Shaping a nanobody against a cofactor biosynthesis protein

A glutamate on one of the target's helices, ringed by arginines from the starting nanobody, marks the centre of this binding site. The target is a dinitrogenase iron-molybdenum cofactor biosynthesis domain-containing protein from Campylobacterota. Every structure and binding outcome here is computed, not measured.

Target sequence: MVVVIPVNNDNLEEAKITSFNDANFFLFLTLSTGAKIENYKFKKSFQDEMFDYIVVNNKNEELDEVFELGARALLARKNMYVEDIVEAIMFSELDEII

Starting nanobody sequence: QVQLQESGGGLVQAGGSLTLSCAVSGLTSRVRLVGWFRQAPGKEREFVAAIRWRTGRTYYTDSVKGRFTISRDNAKNTVFLQMNSLKPEDTAVYYCAAQTRLLSVMGPDEEDYDYWGQGTQVTVSS

The two are predicted to dock like this:
Amino acid sequence: MVVVIPVNNDNLEEAKITSFNDANFFLFLTLSTGAKIENYKFKKSFQDEMFDYIVVNNKNEELDEVFELGARALLARKNMYVEDIVEAIMFSELDEII
Amino acid sequence: QVQLQESGGGLVQAGGSLTLSCAVSGLTSRVRLVGWFRQAPGKEREFVAAIRWRTGRTYYTDSVKGRFTISRDNAKNTVFLQMNSLKPEDTAVYYCAAQTRLLSVMGPDEEDYDYWGQGTQVTVSS
């Protein structure tokens, strides 16, 4: 499963979710079904690579392009650390935006 | 840069209780997850429990659920493993370990831990 998170920096352990406009990077996480980060990379945009989910910090984000790419969107709280978002995904604690 | 020291091991009768401690020192701001593993004679080391350092969320292997409790002292850099209803099959050397890289959130895989304590012996007699 590939999850994208717009983030404020490129340090996996310190990065926090941002809006699309405030993102310095888009973090691509490859997650195992078990809870493991198999791989990660930081990119400048989300359009150039396949992914399953994007995580957003507000329900008013512009998601048309996400849905056109065939991906889904999850809603996190503002200012969550990447660590907290991965934990919330593992426990199905994030609502999907349809 | 992170050091771990276990204490609290010993001999206890079946059905008894024991509390293990793991003192965490050094660059503790880098710690993401602390786990307990155990190795019985002639067996591979196995996962017991883990606690997320910042959130306090806990994870257990099935054989210890309801009997063991992992916790952290909020004021200290110490992790505890409270072991209740002990059985002879719980006899092992218990190791605490830490992850400082974000590789897993549940922490069952020992290869994801980059710092290890030296272990403490727990012996449960019949």

Residues are numbered sequentially along each chain, not by an antibody scheme. The central glutamate is target Glu83, which forms an acidic patch with Asp84, Glu87 and Glu93. The binder meets this patch with Arg32 from its first binding loop, CDR1, and Arg52, Arg54 and Arg57 from CDR2. Its CDR3 makes backbone hydrogen bonds with target Ala35 and Ile37, and salt bridges with target Lys36.

All mutations are in the binder. Each mutant is compared with the baseline, the best design so far, which is initially the starting nanobody.

Would the Tyr59Trp/Leu102Val mutant bind more weakly than the baseline, or more strongly?

Result: More weakly, the prediction says. In CDR2, Trp59 still rests against target Phe91 but lacks the tyrosine's hydrogen bond to Glu87. In CDR3, the shorter Val102 loses contact with target Ile37 and the backbone hydrogen bond to Glu13. Either mutation could be responsible.

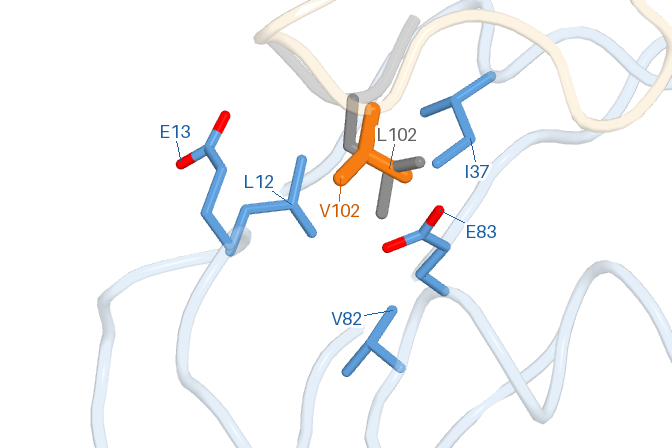
Leu102Val beside target Leu12, Glu13, Ile37 and Glu83, with the old side chain gray, the new one orange and target residues blue. Dashes in these pictures mark polar contacts in a single prediction; only those that persist from model to model count as bonds in the text.

What happens to binding with Arg54Tyr?

Result: Predicted binding becomes much weaker. Arg54 lies against target Tyr81 and forms salt bridges with Glu83 and Asp84. The mutant cannot be placed reliably on the target, so its contacts are unknown, but a neutral ring is probably a poor substitute for a positive charge beside these acids.

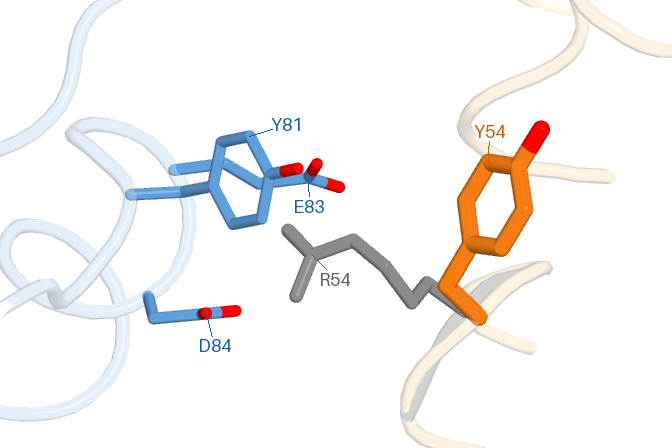
Arg54Tyr, laid onto the earlier design's pose, near target Tyr81, Glu83 and Asp84.

Is binding gained or reduced with Thr100Asn/Val105Met?

Result: Greatly reduced, according to the model. In the baseline's CDR3, Thr100 only grazes target Glu13, while Val105 nestles against target Ala35, Val86 and Glu87 and hydrogen bonds to Ala35, backbone to backbone. No dependable complex emerges for the mutant. Methionine may be too long for this spot, though its effect is not isolated.

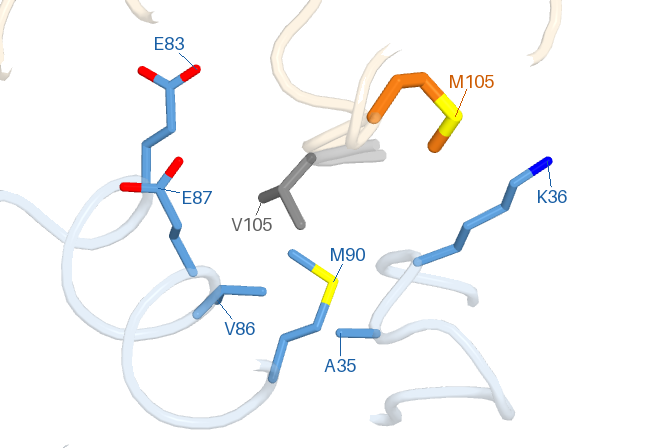
Val105Met among target Ala35, Val86, Glu87 and Met90.

Does the Arg54His/Leu102Ala mutant bind more tightly than the baseline?

Result: No, it is predicted to bind far less tightly. Its position on the target is uncertain. Histidine, short and mostly neutral, is unlikely to preserve the salt bridges to target Glu83 and Asp84, and alanine removes most of a side chain that touches target Leu12, Glu13, Ile37 and Glu83.

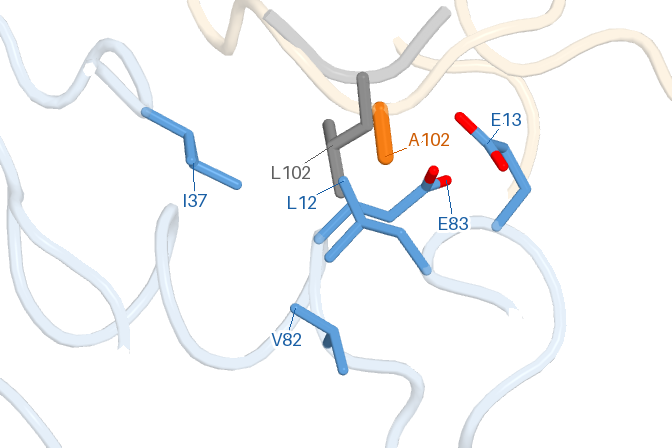
Leu102Ala with target Leu12, Glu13, Ile37 and Glu83.

Before Arg52Tyr/Leu103Trp goes on an order sheet, does it hurt binding?

Result: Yes, modelled binding suffers badly. Arg52 forms a salt bridge with target Glu83 and leans on Glu87, whereas Leu103 in CDR3 holds target Ile37 through the backbone. The mutant has no trustworthy bound structure. Losing the charge is a plausible cause, but the bulky tryptophan may contribute.

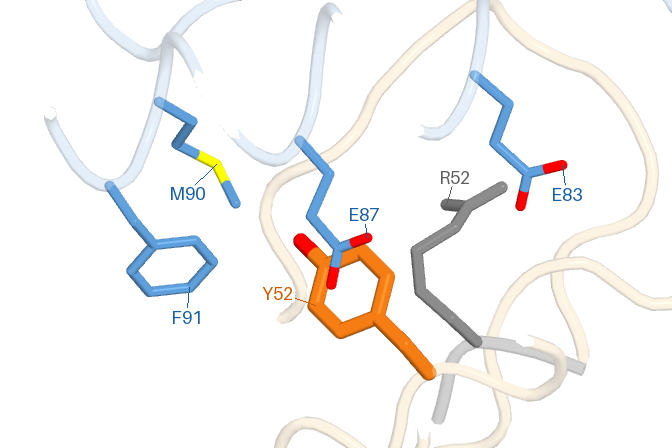
Arg52Tyr near target Glu83, Glu87, Met90 and Phe91.

Is Arg32Leu/Val105Ile affinity-enhancing, affinity-reducing or affinity-neutral?

Result: Strongly affinity-enhancing in the prediction, and this mutant becomes the baseline. Leu32 gives up the arginine's salt bridge to target Glu83 and its contact with Glu13, and simply rests against Glu83. Ile105 keeps the valine's contacts with a slightly larger branched side chain, while binder Leu102 now reaches target Val82. Better nonpolar packing may outweigh the lost charge pair, but neither mutation can be credited alone.

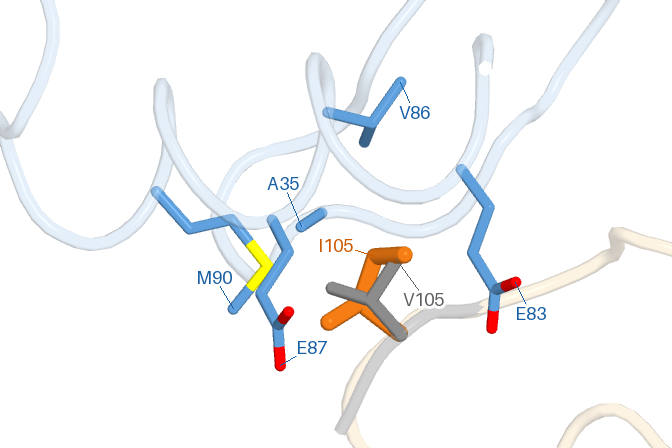
Val105Ile among target Ala35, Val86, Glu87 and Met90.

Would Thr55Met/Arg57Ile/Ser104Tyr make binding weaker or stronger?

Result: Much weaker, the model suggests. Met55 in CDR2 trades the threonine's hydrogen bond to target Glu87 for contact with Asp84. Ile57 still touches target Glu87 but loses Phe91 and the salt bridges to Glu87 and Glu93. Tyr104, like the serine, hardly meets the target. Binder Ile105 also loses its backbone bond to target Ala35. Removing polar partners from the acidic patch is a likely cause.

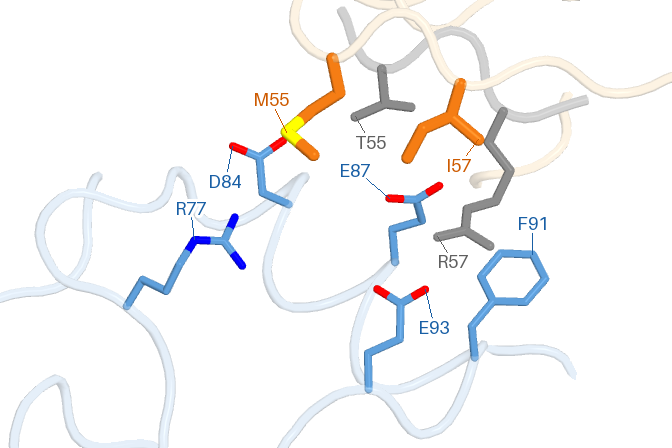
Arg57Ile and Thr55Met near target Asp84, Glu87, Phe91 and Glu93.

What does Arg52Lys/Leu103Phe/Ser104Asp do to binding?

Result: Computed binding falls sharply. Yet Lys52 keeps the salt bridge to target Glu83, Phe103 keeps the backbone bond to target Ile37, and Asp104 stays at the fringe. Elsewhere, binder Thr55 loses its hydrogen bond to target Glu87, and binder Leu102 parts from target Val82. These modest shifts do not fully explain so large a drop.

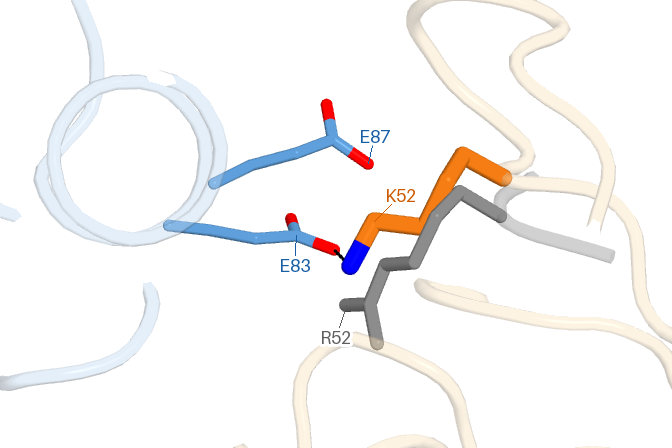
Arg52Lys beside target Glu83 and Glu87.

With Leu32Lys/Tyr59Met, is binding gained or reduced?

Result: Predicted binding is greatly reduced. Lys32 adds a salt bridge to target Glu83, which leucine only touches, and a hydrogen bond to the Glu13 backbone, but binder Leu102 stops packing against Glu13. Met59 makes no lasting contact, where tyrosine engages target Glu87 and Phe91. The new polar bonds apparently fail to make up for these losses.

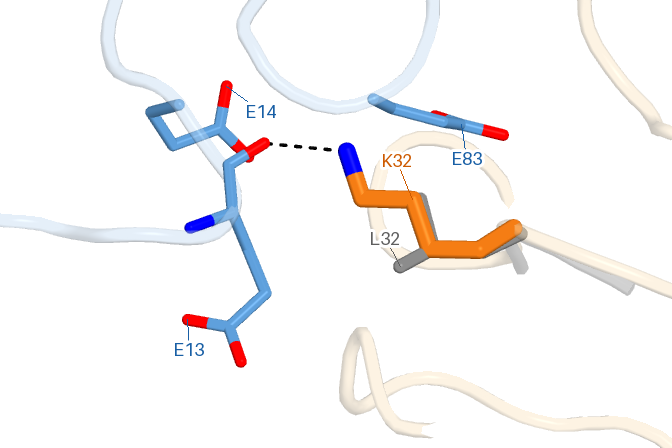
Leu32Lys near target Glu13, Glu14 and Glu83.

Does Gly56Gln/Gln99Met/Met106Thr give tighter binding than the baseline?

Result: Yes, it is expected to bind more tightly, and all three mutations are carried forward. Positions 56 in CDR2 and 99 in CDR3 have no consistent contact with the target before or after. Met106 only brushes target Gly34 and Met90, whereas Thr106 settles against Met90. The compact threonine may fit better, though the other mutations could act through loop shape.

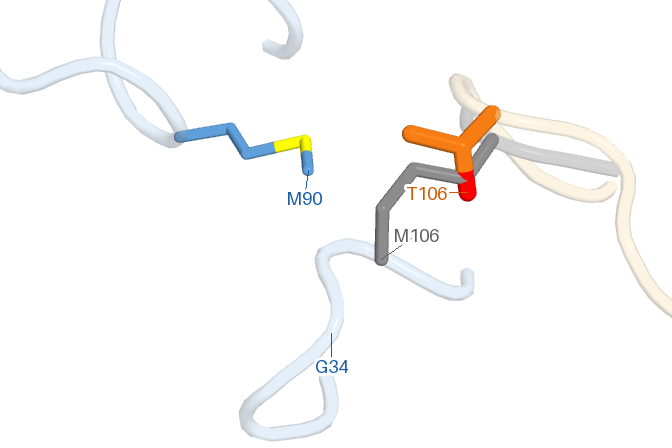
Met106Thr beside target Gly34 and Met90.

If Leu102Lys were up for ordering, would it hurt binding?

Result: Yes, severely, by the prediction. Leu102 sits among target Leu12, Ile37 and Val82, with Glu13 and Glu83 alongside. With lysine, the model finds no convincing placement for the binder. Although the nearby acids might seem to invite a positive charge, this pocket appears to need a nonpolar occupant.

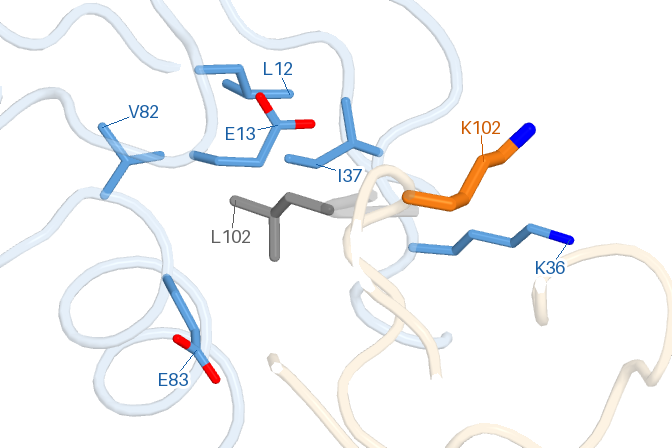
Leu102Lys among target Leu12, Glu13, Ile37, Val82 and Glu83.

How should Tyr59Phe be classed: affinity-enhancing, affinity-reducing or affinity-neutral?

Result: Affinity-enhancing, as computed, and Phe59 joins the baseline. Removing the hydroxyl ends the hydrogen bond to target Glu87, but the ring stays against Phe91, and binder Thr55 gains packing with Glu87. The ring thus seems to be the useful part. A hydrogen bond can be worth little when both partners must shed water to form it.

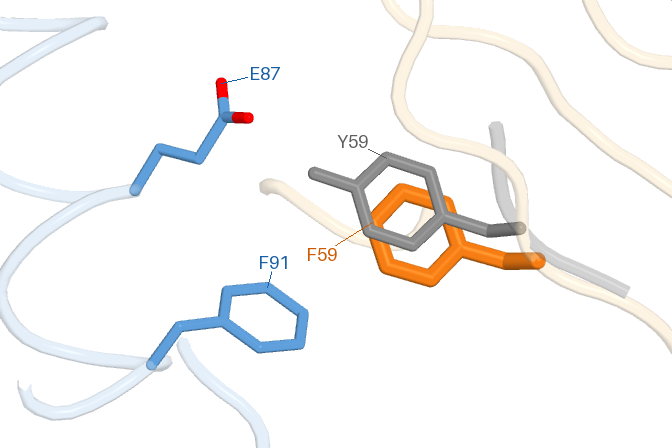
Tyr59Phe beside target Glu87 and Phe91.

Would the Leu32His/Phe59Tyr/Ile105Val mutant be a weaker or a stronger binder than the baseline?

Result: A far weaker one, in the model. His32 hydrogen bonds to target Glu83 and adds contact with Glu13, and Tyr59 regains its bond to target Glu87. Val105 keeps target Ala35 and Val86 but falls short of Glu87 and Met90, which Ile105 now reaches. Tyr59 undoes the preceding gain, and thinner packing at 105 may add to the cost.

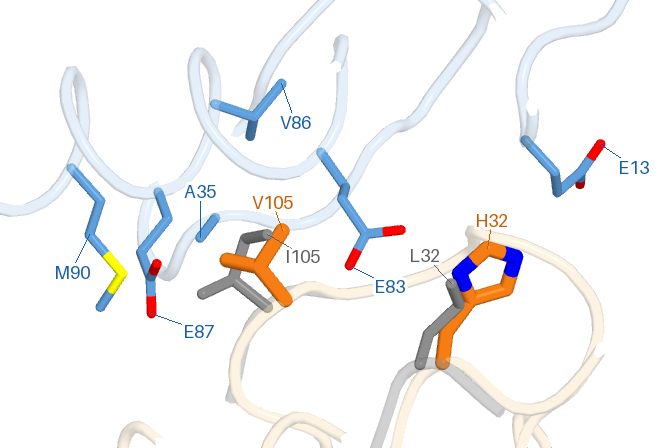
Ile105Val and Leu32His with target Glu13, Ala35, Glu83, Val86, Glu87 and Met90.

What happens to binding if Arg57Phe/Thr106Lys is introduced?

Result: It is predicted to weaken greatly. Phe57 preserves the arginine's packing against target Glu87 and Phe91 but cannot form its salt bridges to Glu87 and Glu93. Lys106 still touches target Met90, while neighbouring binder Ile105 loses its backbone bond to target Ala35. The missing charge at 57 and a disturbed CDR3 are both plausible causes.

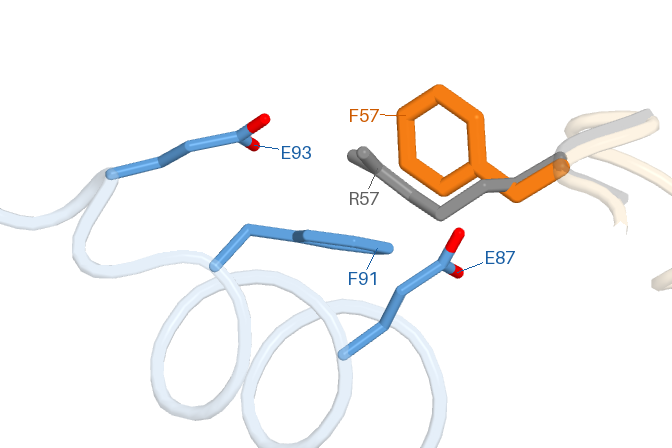
Arg57Phe near target Glu87, Phe91 and Glu93.

Is binding gained or reduced by Leu32Ile/Arg52Phe/Phe59Val?

Result: Reduced by a wide margin, as modelled. Ile32 stays against target Glu83, and Val59 against target Phe91. Phe52, however, loses the salt bridge to target Glu83 and lies against Glu87 and Phe91 instead. CDR3 also loses packing with target Glu13 and Met90 and its backbone bond to Ala35. Arg52 may help position the whole binder, though this mutant does not isolate it.

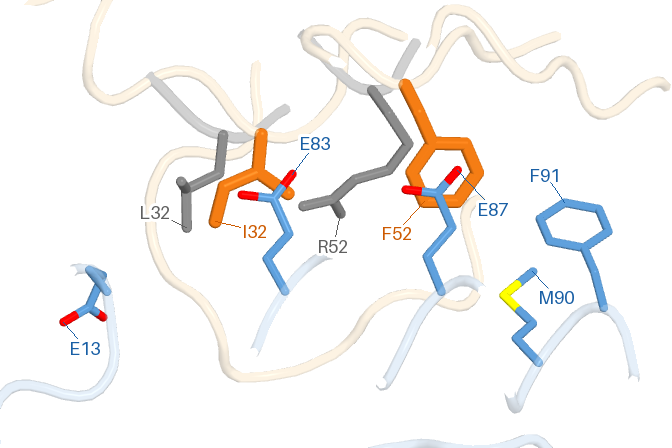
Arg52Phe and Leu32Ile with target Glu13, Glu83, Glu87 and Phe91.

Does the single mutant Leu32Lys bind more tightly than the baseline?

Result: No, it is computed to bind less tightly. Lysine keeps the leucine's contact with target Glu83 and again adds a salt bridge there and a hydrogen bond to the Glu13 backbone. The contacts alone do not explain the decline. One possibility is that partly burying the charge costs more than these bonds repay.

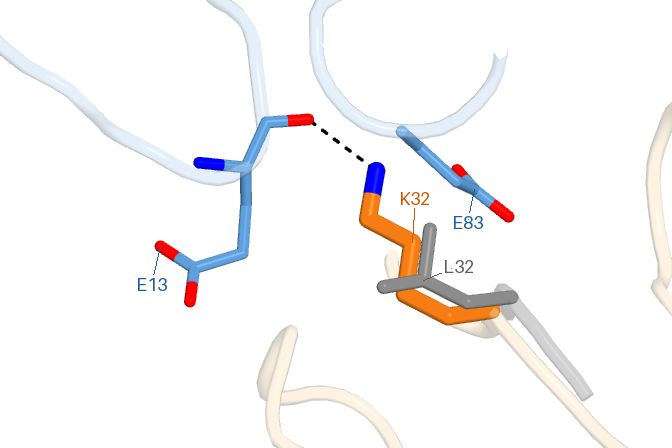
Leu32Lys beside target Glu13 and Glu83.

Before anyone orders Leu102Asp, does it harm binding?

Result: Yes, predicted binding suffers heavily. Asp102 retains most of the leucine's contacts but loses target Val82 and brings a negative charge close to Glu83. Binder Ile105 also loses its backbone bond to target Ala35. Repulsion may contribute, but since lysine fares badly here too, the broader inference is that this pocket disfavors charge of either sign.

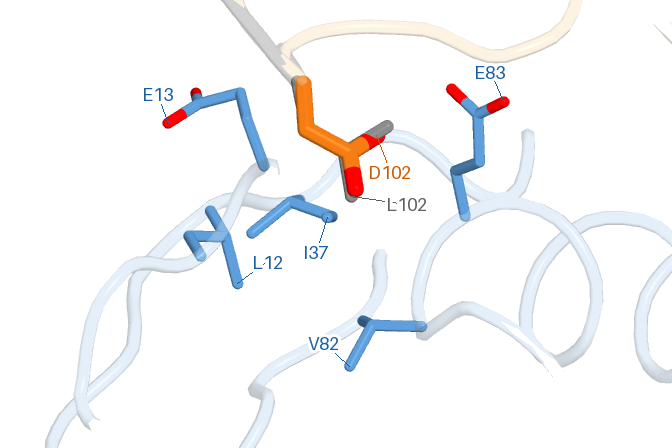
Leu102Asp among target Leu12, Glu13, Ile37, Val82 and Glu83.

The best design overall carries Arg32Leu/Gly56Gln/Tyr59Phe/Gln99Met/Val105Ile/Met106Thr. It is predicted to bind far better than the starting nanobody, with a confidently modelled interface.

Final nanobody sequence: QVQLQESGGGLVQAGGSLTLSCAVSGLTSRVLLVGWFRQAPGKEREFVAAIRWRTQRTFYTDSVKGRFTISRDNAKNTVFLQMNSLKPEDTAVYYCAAMTRLLSITGPDEEDYDYWGQGTQVTVSS

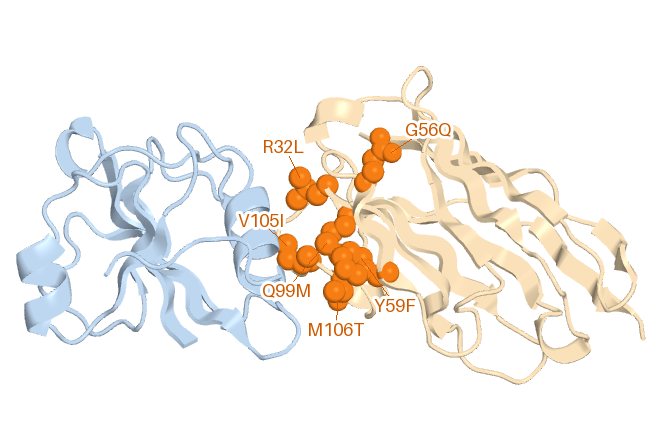
The whole final complex, with the target pale blue, the binder pale orange and the side chains that differ from the start as orange spheres.

The predictions favor a binder that meets the acidic patch with CDR2 arginines: Arg52 for target Glu83, Arg54 for Glu83 and Asp84, and Arg57 for Glu87 and Glu93. Every mutant replacing one fares far worse, although only Arg54 is tested alone. Beside them, binder Thr55 supplies a hydrogen bond to target Glu87, and phenylalanine is preferred to tyrosine at binder position 59, against target Phe91.

Elsewhere, the predictions mostly favor close nonpolar packing. Binder Leu102 fills the pocket of target Leu12, Ile37 and Val82, and binder Ile105 covers target Ala35, Val86 and Met90. Leucine suits binder position 32 and threonine position 106, though they, like Ile105, arrive alongside other mutations. The best design also keeps the backbone bonds of binder residues 103 and 105, and the salt bridges from binder Asp109 and Asp112 to target Lys36.

The predictions argue against removing the CDR2 arginines, putting a charge at 102 or using lysine at 32, and, less directly, against shrinking 102 or 105. Even on this acidic site, an extra salt bridge or hydrogen bond is no guarantee of better predicted binding.